Side-chain swaps in a minibinder against a bacterial PIN domain nuclease

The target is a bacterial PIN domain nuclease with the sequence: MRLLDSNILIYSQLSEYAYLRPFIFDQDSAVSKITQLEVLGFHRLNDEARQYFVSCFQFINLIEINNSIIDRAILLRQQRKMSLGDAIIAATALCYNATIITRNVKDFAEIAHLNVITPFIVNC

The starting minibinder has the sequence: MSEEERLLEAIKKMTAEEVEANLDEIAEIAKRNGSSGIRRVFVLLISMAKETGDPQFKKIIRRLARLV

A model of the two together, with the target as the first chain:
Amino acid sequence: MRLLDSNILIYSQLSEYAYLRPFIFDQDSAVSKITQLEVLGFHRLNDEARQYFVSCFQFINLIEINNSIIDRAILLRQQRKMSLGDAIIAATALCYNATIITRNVKDFAEIAHLNVITPFIVNC
Amino acid sequence: MSEEERLLEAIKKMTAEEVEANLDEIAEIAKRNGSSGIRRVFVLLISMAKETGDPQFKKIIRRLARLV
């Protein structure tokens, strides 16, 4: 299972990041409900982008935030400084044995048993 | 009517089998209409997958993602 963060969806709408689109629509891909909140809750979201993201969240396997995820996120935040969003993503990945797909690998650095990769091509 | 709008109207009248048979051409037309064309085709196909319940549309959407 590959757990996508918000940047994967946001950048995938742009032509220069078309290589991200197979990650979004792959059958092994999933997103957290917290990612839905982050993307669709953005106050400057234009209508065309909103329609695209709504469709993405209807297609991608959407993982609910359950008690096991919250319990794990609590333990993570007790051990290190983490945002609520990052703690939910990390906890979800640990509960599902998923790989986090993100732009910023270091946001999840030093968390034991967590697999994190970036699909972004850095070469200019 | 624009080429993008003609494409979307044509897709709405297709079955999943017809969409798959024409997918290479749909992808080419969508790409030459820019990011807007590509996004609108995905939105339409996902809506059709939901409305019809036909699992073939999921395969079509995954294949389209690799073509564009």

All structures and effects described here come from computation, and none from experiment.

1. The variant carrying V43A and K58M is predicted to be a far worse binder than the starting design. Originally, binder V43 rests against target Y52 and binder K58 against target F59; afterwards the binder cannot be placed reliably on the target. Thinner nonpolar cover for Y52 is a plausible cause, but the swaps cannot be separated. The starting design remains the running best.

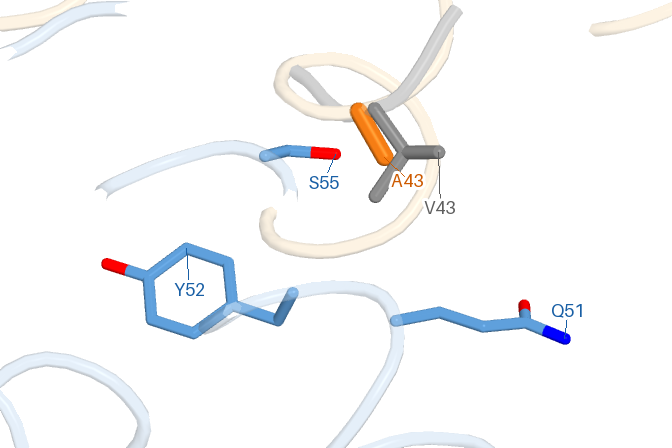
V43A beside target Q51, Y52 and S55, with the old side chain gray, the new one orange and target residues blue. Only one of the repeated predictions is pictured each time, with dashes for its possible hydrogen bonds; only those that persist from model to model count as bonds in the text.

2. Following R39I, K50R and R66H, predicted affinity increases. Binder position 39 gives up a salt bridge to target E48 but still meets target Y52, whose ring may suit a compact nonpolar neighbour. Binder R50 lies against target Q58, which the lysine only grazes, and H66 keeps the contact with target P22. Binder S35 also gains a hydrogen bond to the target S15 backbone. The three swaps share the credit and form the new running best.

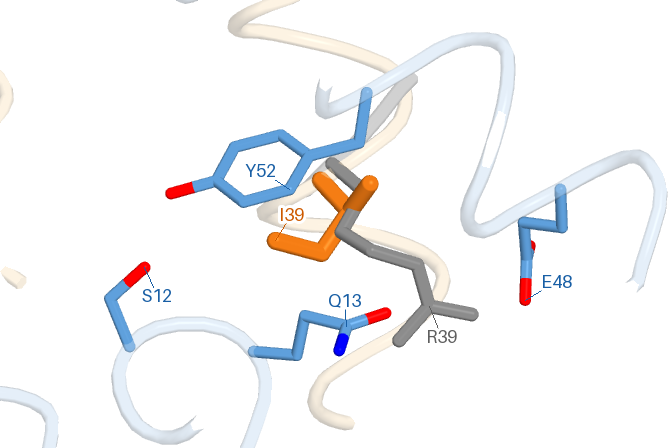
R39I with target S12, Q13, E48 and Y52.

3. Together, S35Y, I39W and V43H make modelled binding much weaker. In the running best, binder S35 hydrogen-bonds to target Q13 and S15, while I39 and V43 both lean on target Y52. The variant has no dependable binding arrangement, perhaps because three rings crowd surfaces that fit smaller side chains. It is discarded.

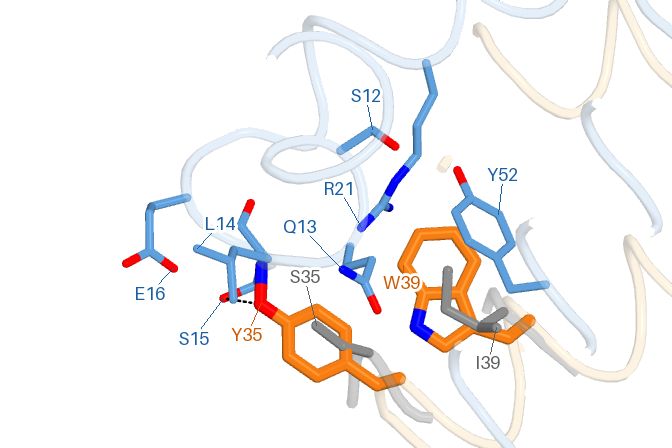
S35Y and I39W with target residues S12 to E16, R21 and Y52.

4. For R40L with R62E, the computed verdict is destabilizing for binding. Binder position 40 stays marginal, brushing target Q51 instead of E48. Binder E62 leaves target F25, hydrogen-bonds to target Q27 and sits against target D26, where two acids may repel. Binder S35 and S36 also lose their hydrogen bonds to target S15 and E48, respectively. Neither swap is kept.

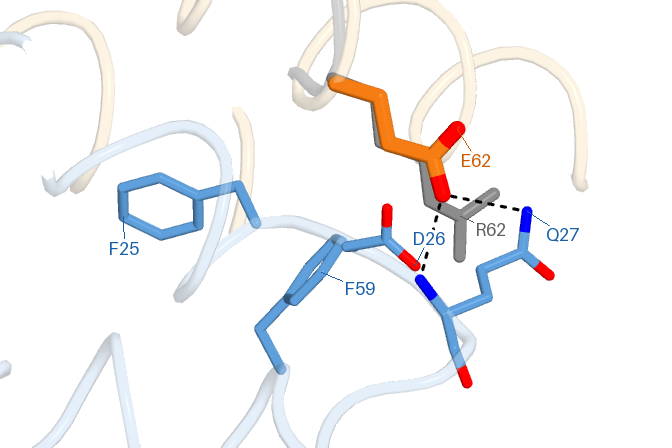
R62E with target F25, D26, Q27 and F59.

5. The I46S and A65Y variant is expected to bind far worse than the running best. Binder I46 spans target S55 and F59; serine retains S55 and makes a backbone hydrogen bond to target Q58, but loses F59. Binder Y65 keeps target R21 and F25 and loses P22, while binder S35 trades its hydrogen bonds for one to target R21. Uncovering the F59 ring probably contributes, and the variant is dropped.

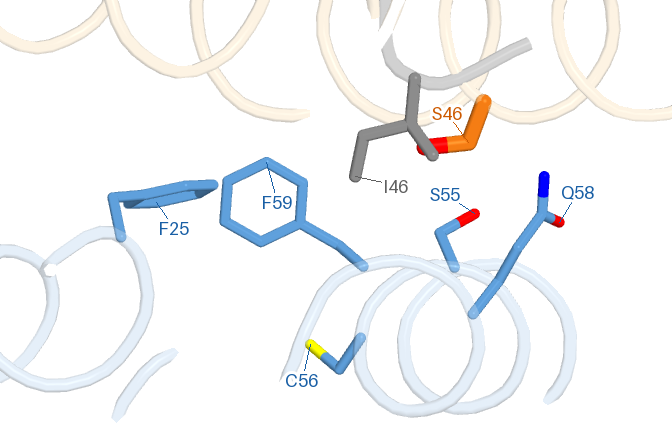
I46S with target F25, S55, C56, Q58 and F59.

6. After I39L and R62N, predicted affinity is roughly maintained. Binder L39 preserves the contact with target Y52 and adds target Q13. Binder N62 still hydrogen-bonds to the target F25 backbone, without the arginine's packing against F25 and Q27. Both swaps seem tolerated, though opposing effects could cancel. The running best is unchanged.

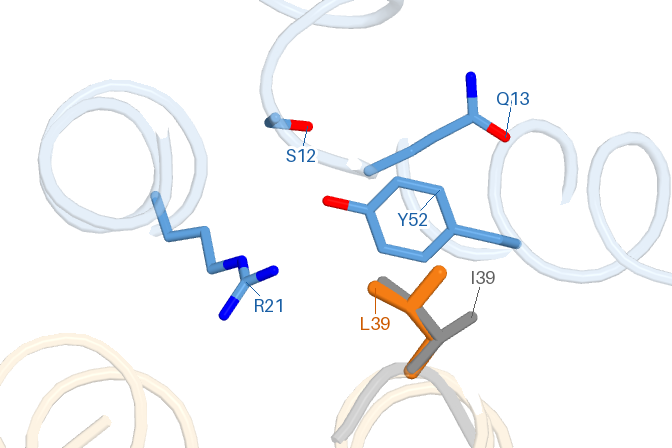
I39L with target S12, Q13, R21 and Y52.

7. Combining I46R with K58I makes computed binding much weaker. Both original binder residues touch target F59, with I46 also meeting target S55, and the variant yields no trustworthy placement. A long, charged side chain at 46 may fit poorly where isoleucine sits against the ring, although K58I could also be responsible. Both swaps are set aside.

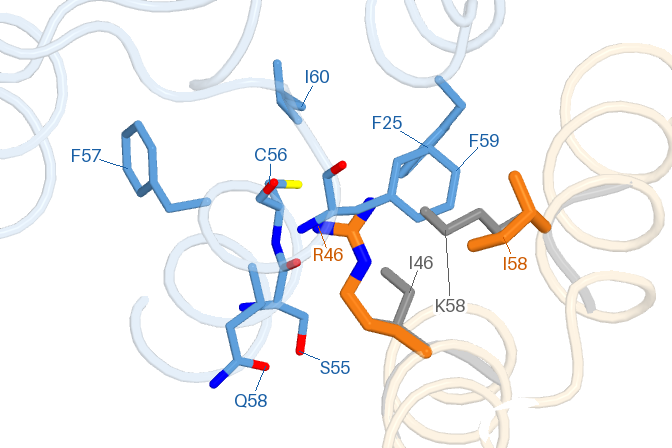
I46R and K58I laid onto the earlier design's pose, with target F25 and S55 to I60.

8. The swaps S36K, F42N and R50N are predicted to destabilize binding. Binder K36 replaces a hydrogen bond to target E48 with a salt bridge, and N50 replaces packing against target Q58 with a hydrogen bond. However, binder N42 scarcely reaches target F25, and binder S35 shifts its hydrogen bonding from target S15 to R21. The new polar links apparently do not repay these losses, so the running best stands.

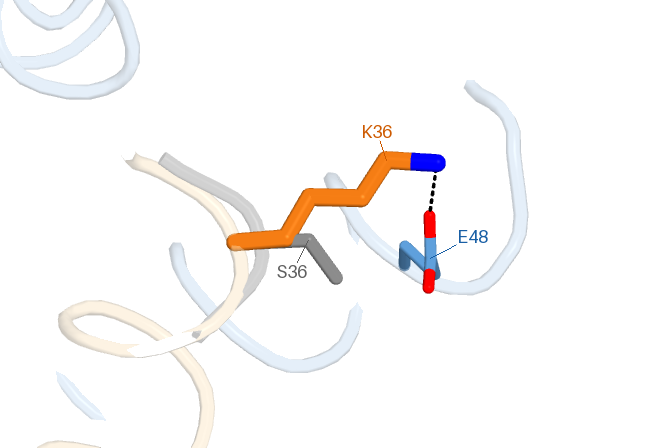
S36K with target E48.

9. With R40A and V43A, the design is modelled as a far worse binder than the running best. Binder position 40 loses its faint contact with target E48, and A43 leaves target Y52, only skimming S55. Binder I39 gains target Q13 and E48 without rescuing the variant, which is rejected. As in step 1, the result suggests that alanine is too short at 43, though neither step isolates it.

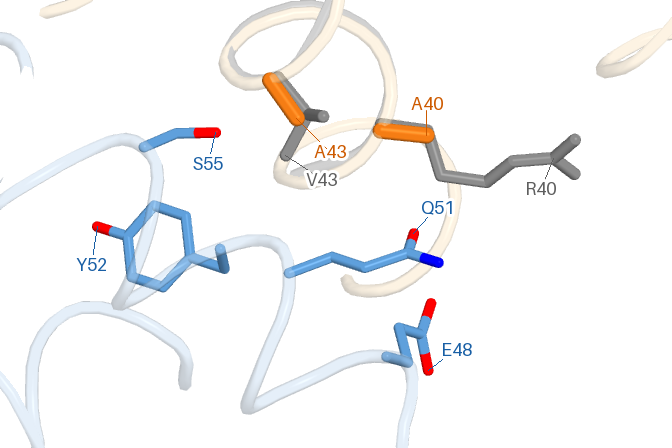
V43A and R40A with target E48, Q51, Y52 and S55.

10. Following F42L and I61M, computed affinity falls sharply. Binder L42 still meets target F25, and M61 still meets target F25 and F59. Elsewhere, binder R62 stops packing against F25, and binder S35 exchanges a hydrogen bond to target S15 for one to R21. These modest shifts do not explain so large a drop; exact side-chain shape may matter. The swaps are not retained.

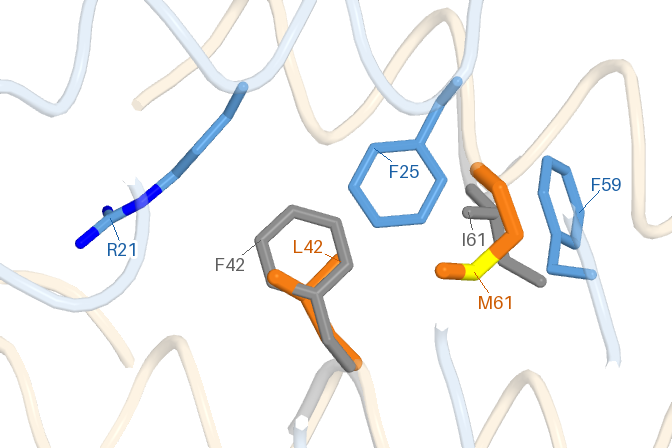
I61M and F42L with target R21, F25 and F59.

11. Introducing I39R, V43E and R62A makes predicted binding much weaker. Binder R39 restores the salt bridge to target E48, but A62 loses the hydrogen bond to target F25 and nearly all its packing. Binder E43 contacts target Q51 and Y52 and hydrogen-bonds to the latter's backbone, possibly at the cost of partly burying a charge. Binder S35 and S36 lose hydrogen bonds too, and the variant is abandoned.

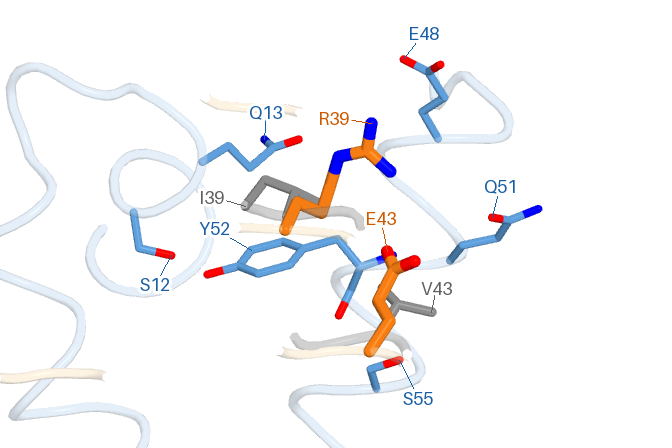
V43E and I39R with target residues including E48, Q51, Y52 and S55.

12. For F42N with R50A, the modelled verdict is strongly destabilizing for binding. Binder N42 stays against target F25, though a small amide offers far less nonpolar surface than a phenyl ring, and A50 loses target Q58. The milder decline in step 8, which shares F42N, may reflect its retained Q58 contact or its added salt bridge. The running best holds.

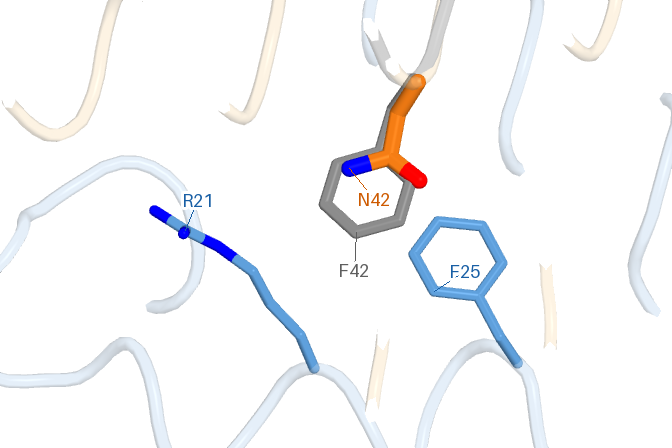
F42N with target R21 and F25.

13. The K58V and I61Y variant is predicted to bind far worse than the running best. Beforehand, binder K58 lies along target F59 and I61 bridges target F25 and F59; afterwards the position of the binder is uncertain. Tyrosine may be too bulky between the rings, or valine too short to stand in for lysine. Neither is carried forward.

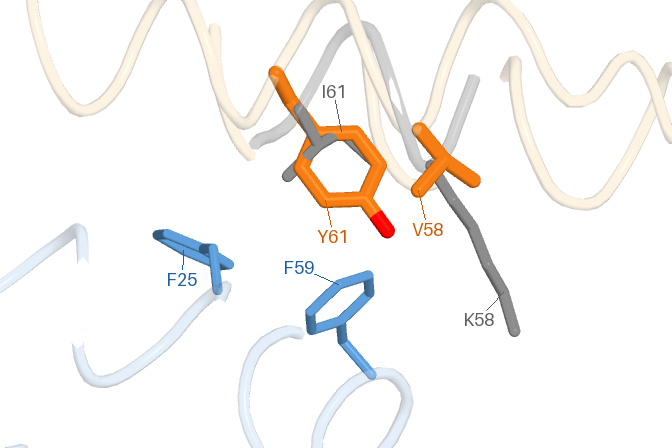
I61Y and K58V with target F25 and F59.

14. After I46V, I61M and R62E, expected affinity decreases greatly. Binder V46, one carbon smaller, keeps target S55 but loses F59, whereas M61 keeps target F25 and F59. Binder E62 moves from target F25 to the Q27 backbone, bringing its charge close to acidic target D26, and binder S35 again trades target S15 for R21. Lost packing and repulsion may both contribute, echoing steps 5 and 4. The variant is discarded.

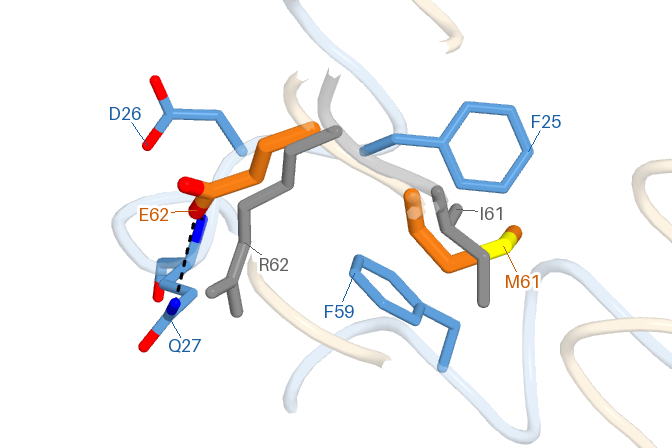
R62E and I61M with target F25, D26, Q27 and F59.

15. Pairing S35D with R40W makes modelled binding stronger. Binder D35 gives up the hydrogen bond to target Q13, keeps those to S15 and settles against L14. Where binder R40 hardly reaches target E48, W40 hydrogen-bonds to it and covers both E48 and Q51, as a broad indole ring with an NH donor can. Binder I39 also gains target Q13 and E48. Either swap may drive the gain, and both enter the running best.

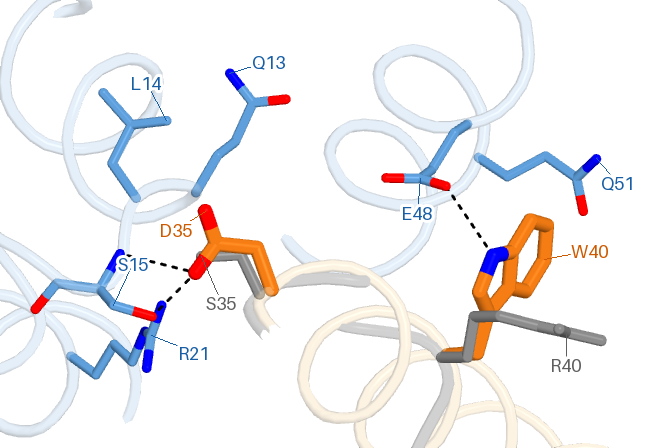
S35D and R40W with target Q13, L14, S15, R21, E48 and Q51.

16. The swaps D24E and I38V are computed to stabilize binding. Binder position 24, in helix 2, has no persistent contact with the target in either form, and position 38 only brushes target R21 before and after. The contacts do not explain the improvement. Both swaps are kept.

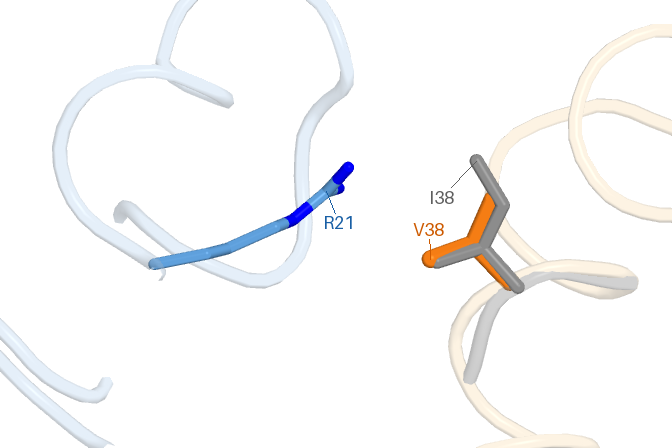
I38V with target R21.

The best design overall comes from step 16 and carries D24E, S35D, I38V, R39I, R40W, K50R and R66H. It is predicted to bind far better than the starting design, with a confidently modelled interface.

Its sequence is: MSEEERLLEAIKKMTAEEVEANLEEIAEIAKRNGDSGVIWVFVLLISMARETGDPQFKKIIRRLAHLV

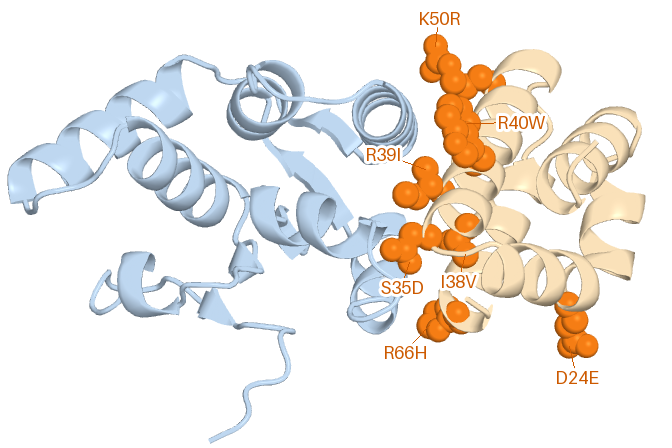
The final complex, with the target pale blue, the binder pale orange and side chains that differ from the start as orange spheres.

The predictions favor a closely fitted nonpolar core on binder helices 3 and 4, although every step combines swaps, so preferences at single positions are inferences. Binder F42, I46 and I61, flanked by K58 and a small A65, cover target F25 and F59. Binder V43 and an aliphatic residue at 39, isoleucine or leucine, cover target Y52. Every variant that alters binder position 42, 43, 46, 58 or 61 is predicted to bind worse, even when the replacement is chemically similar.

Around this core, the predictions favor binder D35 accepting hydrogen bonds from target S15, together with W40 over target E48 and Q51, while binder S36 hydrogen-bonds to E48. The favored design also has a long R50 reaching target Q58 and H66 beside target P22. Binder position 62 appears to suit a donor to the target F25 backbone, either arginine or asparagine. The changes to avoid, by these predictions, are shrinking or enlarging the core side chains, making its nonpolar members polar or charged, crowding rings into positions 35, 39 and 43 together, and placing an acid at 62 beside target D26.